# Side-chain changes in a minibinder against a Mor domain protein

The target was a Mor transcription activator domain-containing protein from Gammaproteobacteria.

Target sequence: MVIEIIAIIGLNSTMKLIKSFGGTTFPIGKGIRFLGGPNAKRLRTILSDAEIKELSIYFAGVPLYLPRCDRVLREIRNRVFLKEYHAMRQAGASSLKCMRELPPKYGVTDRYGWDLLKKHRELVKSTGSVK

Starting binder sequence: SPEDELEEEILVLAFQIVQKKEEIRDVDSSEEVSAMLREFDEELQEELRAIAAKPPSKDTFKKAIKVLKKFLKRLEKILEELEEEQ

Structure prediction before any mutation:
């Protein structure tokens, strides 16, 4: 579903849609009745009339299954945290120096940061590699 | 499930691309960069249209991930070059 939505309205508009309505099934209708109705009005806060029309043509009464984005955004933050941690370690910084600087930078607690490193080490041991 | 993991990776990469484009615009807000980003958006959308023309499967998800990774790497390189000019 997400690949098709991106193909129709583009990446930026699809991510706006997921940020606004993620974790829901959004009803998409057809024709003027949908385009003039309350659900199309809600979409106009983030999408153009052309984009809404293209969705209505393509999906033609098939509801959109929009995933939640909060877990995905946390996963992205965690990946960037780990990438920077390992870059600092390769440059010679101690783990204690990294853990003084990185958790505040990424808006997480020290405890969460240490737990993230522990979870990452456990994952590397079980798979033999990192992402 | 394996398909859920692939779909999650697609979303991660998609959000990273959006974030990277904003980082690029924060460094360089010129019309040249804006036009380049619009061309990247068109190229990415066209490649995803080709994938979306086929029925959904693990293979189409893996192809989408490969495309998204390619475009994210291009943006990362562009940002590095722009930051070196600072």
């Amino acid at each position: 579903m997400v690949i098709e939505i991106i193909a129709i309205i583009g990446l930026n508009s699809t991510m706006k849609l997921i940020k606004s309505f993620g974790g829901t099934t959004f009803p998409i209708g057809k024709g003027i009745r949908f385009l003039g109705g309350p659900n199309a009005k809600r979409l106009r806060t983030i999408l153009s009339d052309a984009e809404i029309k293209e969705l209505s043509i393509y999906f033609a009464g098939v509801p959109l299954y929009l995933p939640r984005c909060d877990r995905v955004l946390r996963e992205i933050r965690n990946r960037v945290f780990l990438k920077e941690y390992h870059a600092m370690r390769q440059a010679g910084a101690s783990s204690l120096k990294c853990m003084r600087e990185l958790p505040p930078k990424y808006g997480v607690t020290d405890r969460y940061g240490w737990d993230l490193l522990k979870k990452h080490r456990e994952l590397v041991k079980s798979t033999g590699s990192v992402k | 499930s394996p398909e859920d993991e692939l779909e999650e990776e697609i979303l991660v990469l998609a959000f990273q691309i959006v974030q990277k484009k904003e980082e690029i615009r924060d460094v360089d807000s010129s019309e040249e960069v804006s036009a380049m980003l619009r061309e990247f958006d068109e190229e990415l959308q066209e490649e995803l249209r080709a994938i979306a023309a086929k029925p959904p499967s693990k293979d189409t998800f893996k192809k989408a991930i490969k495309v998204l990774k390619k475009f994210l790497k291009r943006l990362e390189k562009i940002l590095e070059e722009l930051e070196e000019e600072q």

All structures and binding outcomes described here were computed predictions, not measurements.

Step 1. The Glu9Tyr and Leu11Ile variant was predicted to bind worse and was dropped. In the binder's first helix, Glu9 had formed a salt bridge with target Arg79, which the uncharged tyrosine only grazed. Ile11 kept leucine's contacts with target Val2, Pro67 and Val72 and added Ile18, but binder Phe15, Gln16 and Val18 lost some packing. Either the missing charge or the altered fit could have been responsible.

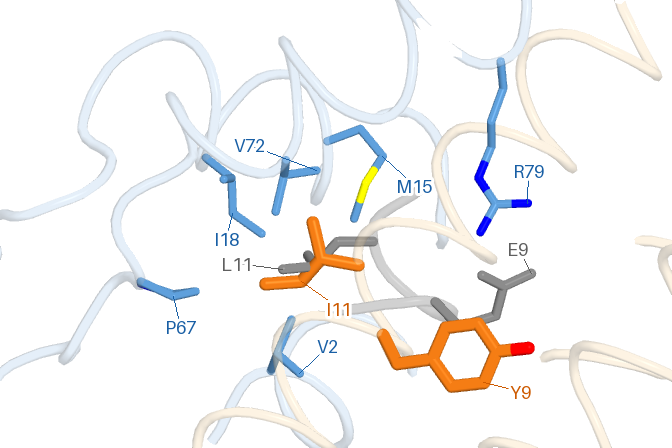
Leu11Ile and Glu9Tyr near target Val2, Ile18, Pro67, Val72 and Arg79, with old side chains gray, new ones orange and target residues blue. Only one of the repeated predictions is pictured each time, with dashes for its possible hydrogen bonds; the discussion ignores those that don't recur across predictions.

Step 2. With Gln16Glu and Leu48Phe, predicted binding improved, and both entered the working design. Glu16 stayed against target Ile76 and formed a salt bridge with Arg79, while binder Glu9 lost its own. In the second helix, Leu48 had touched only target Ile6, whereas the larger phenylalanine covered Ile3, Ile6 and Ala7. A broad ring plausibly suited this nonpolar patch, though the two changes were not tested apart.

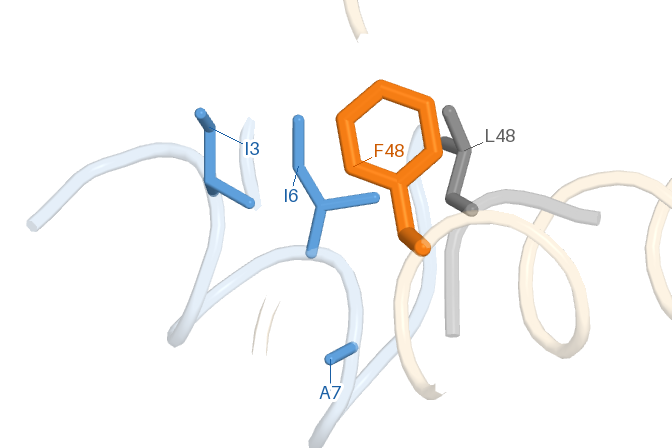
Leu48Phe beside target Ile3, Ile6 and Ala7.

Step 3. What Val12Ile and Lys21Gln did to modelled binding was essentially nothing, and neither was kept. Isoleucine met target Val72 as valine had, and glutamine preserved lysine's hydrogen bond to target Asn12, which binder Asp41 now also reached. Position 21 apparently did not need a positive charge to serve this polar partner.

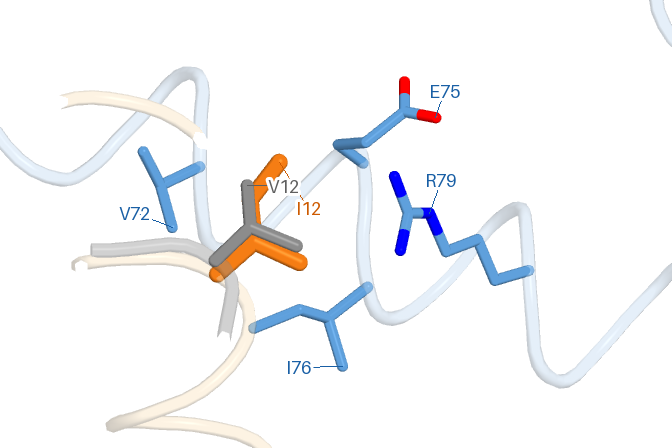
Val12Ile with target Val72, Glu75, Ile76 and Arg79.

Step 4. No effect on affinity was expected from Met36Ile and Glu42Arg, so the working design stood. These second-helix positions made no lasting contact with the target before or after, which probably explained why even a charge reversal was tolerated.

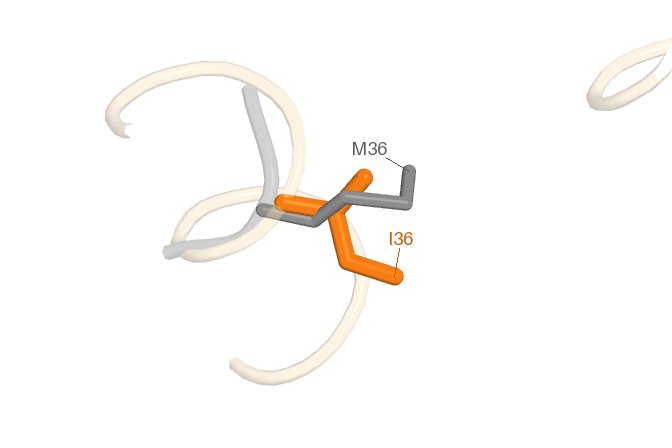
Met36Ile, with no target residue near enough to draw.

Step 5. In silico, Val12Ile alone left affinity about the same and was not adopted. The slightly larger side chain retained target Val72 and also reached Arg79. An added contact did not necessarily make a better design.

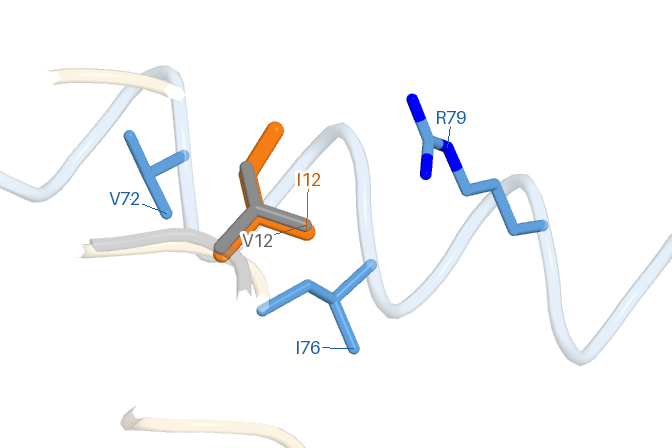
Val12Ile near target Val72, Ile76 and Arg79.

Step 6. The Lys20Arg and Phe48Leu variant was a weaker binder by prediction and was discarded. Lys20 had sat near the like charge of target Lys83, while arginine found no consistent partner. Leu48 held target Ile6 but gave up Ile3 and Ala7, and the salt bridge to target Arg79 shifted from binder Glu16 back to Glu9. Poorer coverage of the nonpolar patch was a likely cause.

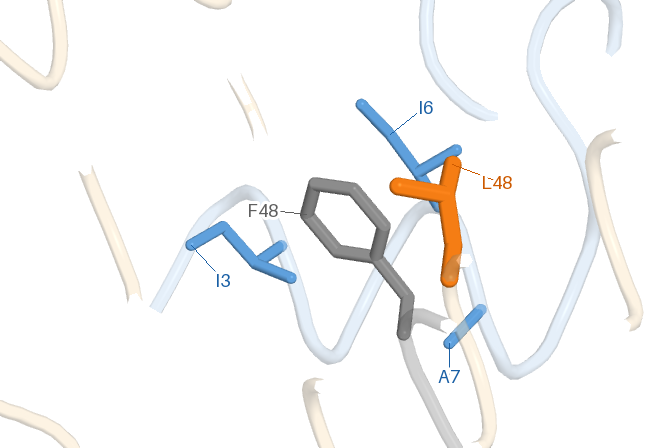
Phe48Leu next to target Ile3, Ile6 and Ala7.

Step 7. With Phe48Leu and Arg49Leu, computed binding was severely compromised, and the pair was rejected. Position 48 lost target Ile3. Leu49 still touched target Ala7, but its hydrocarbon side chain could not replace arginine's hydrogen bond to that residue's backbone. The bond from binder Lys21 to target Asn12 also disappeared. Losing polar anchors along with packing may have accounted for the large decline.

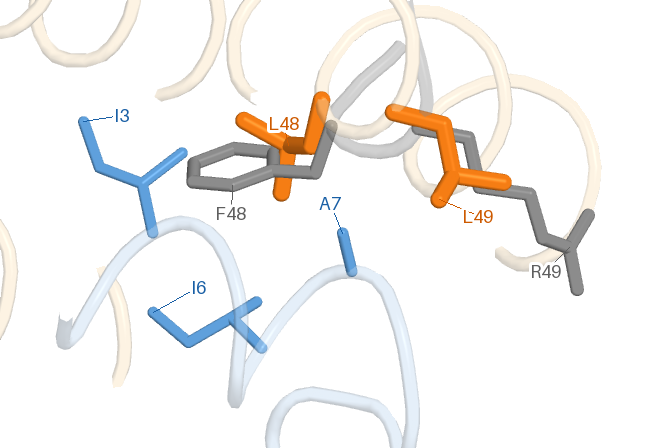
Phe48Leu and Arg49Leu with target Ile3, Ile6 and Ala7.

Step 8. What Ile17Glu and Phe48Leu did to predicted binding was reduce it sharply, so neither was retained. Ile17, in the first helix, had rested against target Leu11, and Phe48 against target Ile3, Ile6 and Ala7. The variant could not be placed reliably on the target, leaving its contacts unknown. Setting a charge against leucine, at the cost of shedding water, may have compounded the loss of the ring.

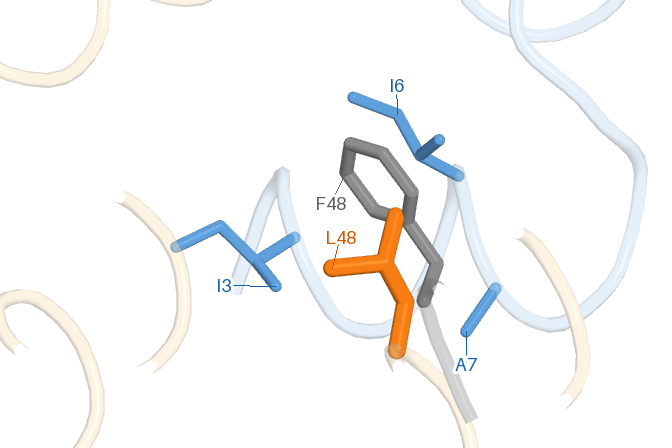
Phe48Leu alongside target Ile3, Ile6 and Ala7.

Step 9. The expected effect of Val12Tyr on affinity was beneficial, and it joined the working design. Valine had touched only target Val72, while tyrosine spanned Val72 and Ile76, a helical turn apart. Binder Phe15 traded target Ile76 for Ile18, binder Gln19 gained target Val80, and binder Ala14 lost target Leu11. Since isoleucine had made no difference here, the benefit probably came from the ring's reach along the target helix.

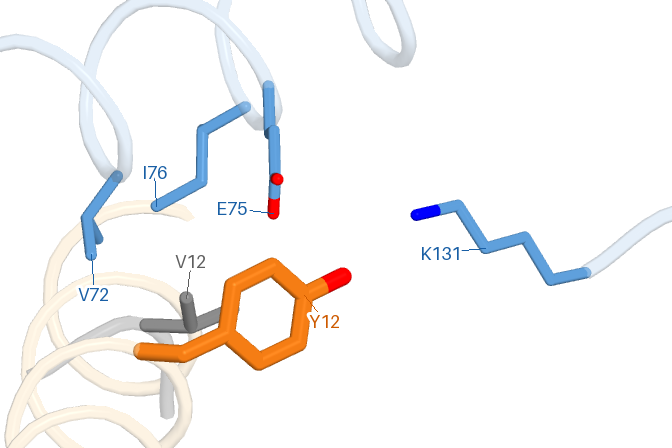
Val12Tyr near target Val72, Glu75 and Ile76.

Step 10. In silico, Arg38Asp did not appreciably alter affinity and was set aside. Neither side chain at this second-helix position engaged the target steadily, so its charge seemed unimportant. Binder Leu11 lost contact with target Val2 without evident cost.

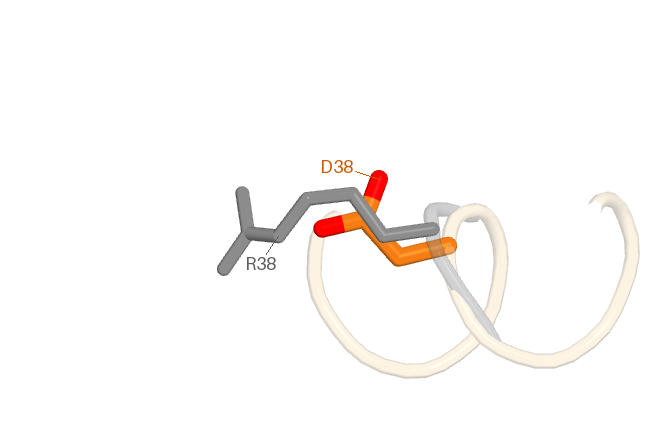
Arg38Asp, with no target residue within drawing distance.

Step 11. The Ala14Val and Glu16Gln variant was modelled as binding worse and was dropped. At position 14, contact moved from target Met15 to Leu11. Neutral Gln16 lost both glutamate's salt bridge to target Arg79 and its packing with Ile76 and Arg79. Binder Phe15 and Gln19 also let go of target Ile18 and Val80, respectively. The lost charge was a plausible cause, but so was the extra bulk at position 14.

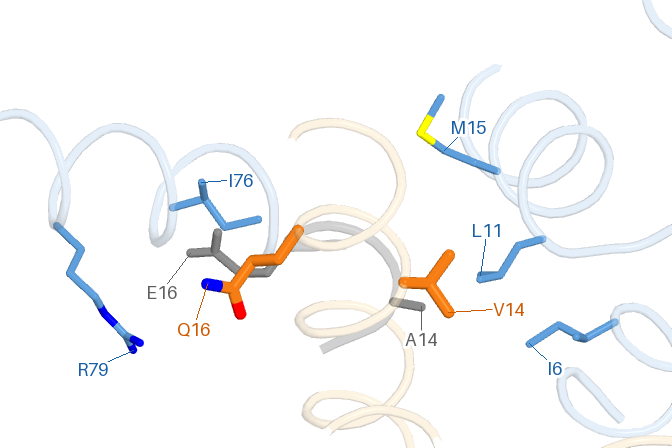
Ala14Val and Glu16Gln among target Leu11, Met15, Ile76 and Arg79.

Step 12. With Ile10Lys and Gln19Glu, predicted binding was practically untouched, and the working design remained. Ile10 had lain against target Ile3, whereas lysine merely brushed Val2 and Ile3. Glu19 kept glutamine's contacts with target Ile76 and Val80, perhaps because the two have similar shapes. Both positions appeared able to accept a charge.

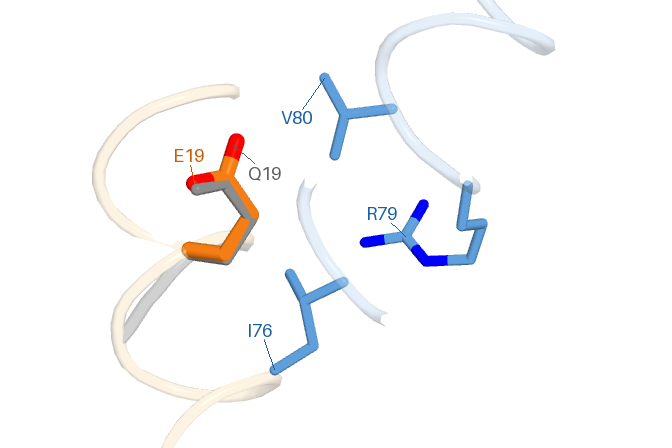
Gln19Glu beside target Ile76, Arg79 and Val80.

Step 13. What Phe48Leu and Ala52Tyr did to computed binding was reduce it, and they were not kept. Leu48 retained target Ile3 and Ile6 but lost Ala7, and binder Ile51 parted from target Ile3. One turn along the helix, Tyr52 kept alanine's contact with target Glu4 and added Tyr58. A ring there apparently could not stand in for the one at position 48, and may have had its own cost.

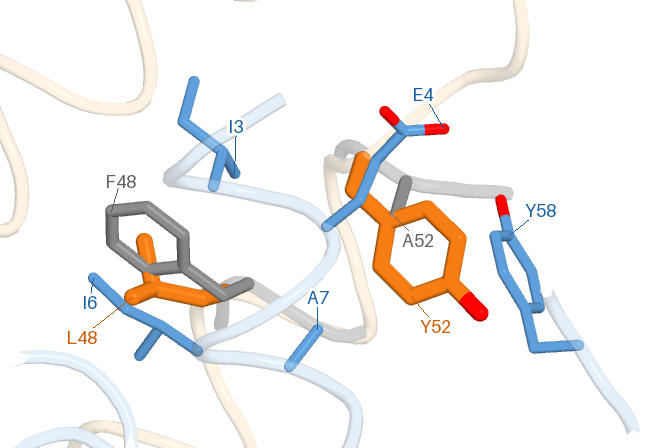
Phe48Leu and Ala52Tyr with target Ile3, Glu4, Ile6, Ala7 and Tyr58.

Step 14. The expected effect of Ile10Glu and Tyr12Phe on affinity was negligible, so Ile10 and Tyr12 stayed. Glu10 still met target Ile3, while Phe12 preserved the contacts with target Val72 and Ile76 and added Arg79. This suggested that tyrosine's ring mattered more than its hydroxyl.

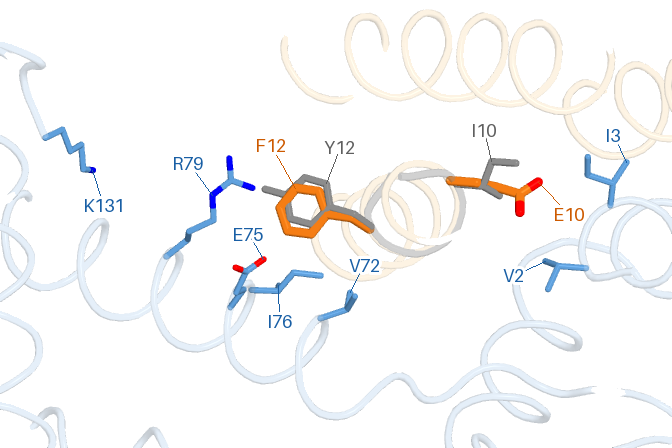
Tyr12Phe and Ile10Glu near target Ile3, Val72, Ile76 and Arg79.

Step 15. In silico, Lys20Glu made no real difference to affinity and was passed over. Lys20 by now lay near the positive charge of target Arg79. Glutamate removed that pairing but formed no stable contact in return, implying that any repulsion had been mild.

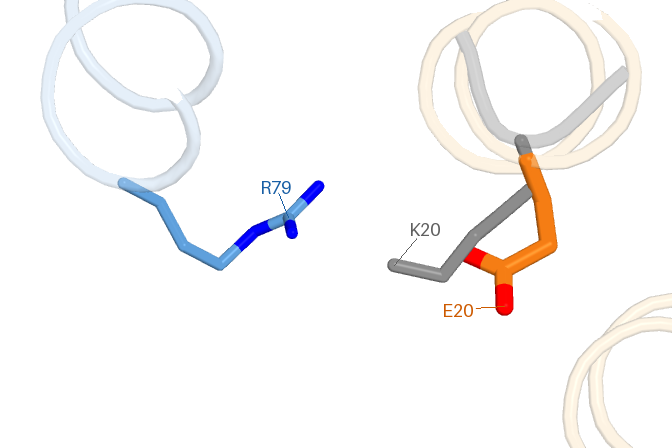
Lys20Glu with target Arg79.

Step 16. The Gln45Met variant brought neither gain nor loss in predicted binding and was not carried forward. In the second helix, Gln45 had hydrogen-bonded to the backbone of target Ala7 and Ile8 and touched Ala7 and Gly10. Methionine surrendered those bonds but lay along target Ala7, Ile8, Ile9 and Gly10. Either the wider packing compensated or the bonds had contributed little.

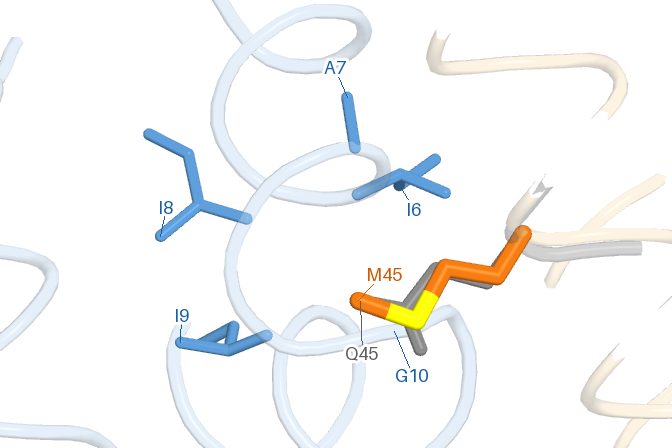
Gln45Met alongside target Ala7, Ile8, Ile9 and Gly10.

Step 17. With Gln45Leu and Leu79Thr, modelled binding stayed about level, and neither was adopted. Leu45 lost the backbone hydrogen bonds and touched only target Ala7, which suggested that those bonds were dispensable even without wider packing. In the third helix, Leu79 had only skimmed target Lys83, and threonine made no persistent contact.

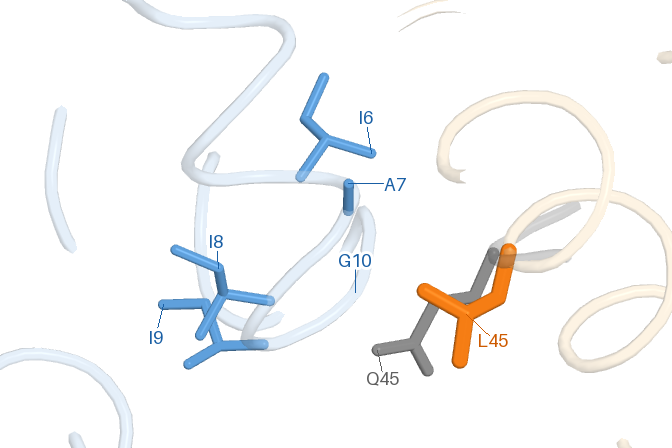
Gln45Leu near target Ala7, Ile8, Ile9 and Gly10.

Step 18. What Ala14Gly and Lys20Val did to predicted binding was improve it, and both entered the working design. Ala14 had packed against target Met15, whereas glycine only grazed Leu11 and Met15. Val20 removed a like charge near target Arg79 and hardly touched that residue. The contacts did not explain the gain, especially as replacing lysine with glutamate had not helped. Glycine may have let the helix settle more comfortably, but neither change was isolated.

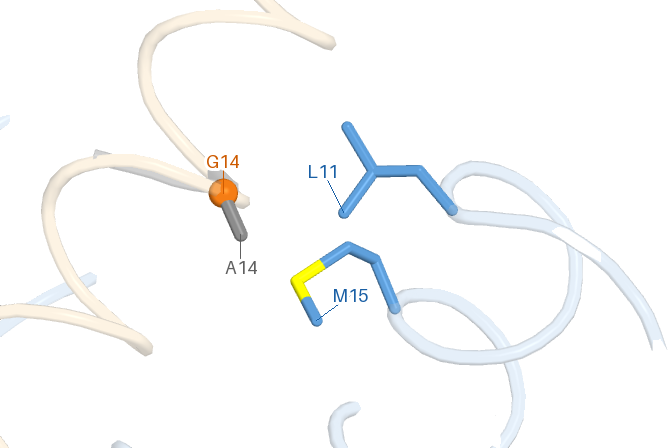
Ala14Gly beside target Leu11 and Met15.

The best design overall carried Val12Tyr, Ala14Gly, Gln16Glu, Lys20Val and Leu48Phe. It was predicted to bind far better than the starting binder, and its interface was modelled with confidence.

Final binder sequence: SPEDELEEEILYLGFEIVQVKEEIRDVDSSEEVSAMLREFDEELQEEFRAIAAKPPSKDTFKKAIKVLKKFLKRLEKILEELEEEQ

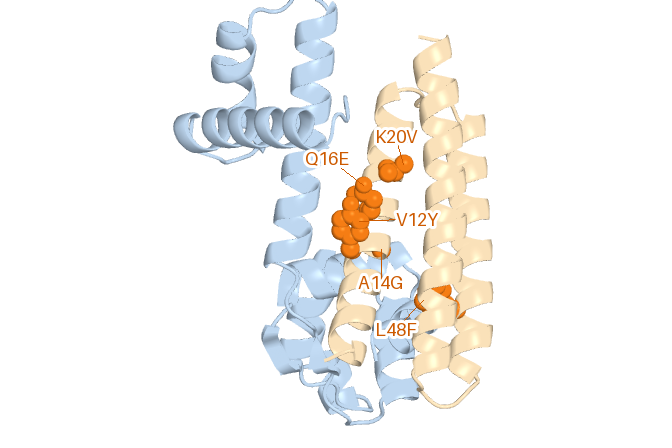
The whole final complex, with the target pale blue, the binder pale orange and side chains that differ from the start as orange spheres.

The predictions favored aromatic side chains on the target's nonpolar helical surfaces: phenylalanine at binder position 48 over target Ile3, Ile6 and Ala7, and tyrosine, or apparently phenylalanine, at position 12 across target Val72 and Ile76. They also favored designs with glutamate at position 16 facing target Arg79, and glycine at 14 together with valine at 20.

Around these, binder Leu11, Phe15 and Ile17 supplied nonpolar packing, with the never-varied Phe15 nestled among target Met15, Ile18, Lys19, Cys69, Val72 and Leu73. Binder Lys21 and Asp41 hydrogen-bonded to target Asn12, and binder Glu8, Glu23 and Glu83 complemented the target's positive Arg71, Arg79 and Lys83. Binder positions 10, 19, 21, 36, 38, 42, 45 and 79 tolerated the changes tried.

The predictions argued most consistently against shrinking Phe48 to leucine, especially alongside a charge at position 17 or the loss of Arg49. They also disfavored Glu9Tyr with Leu11Ile, and Ala14Val with Glu16Gln, although each of these warnings rested on paired changes.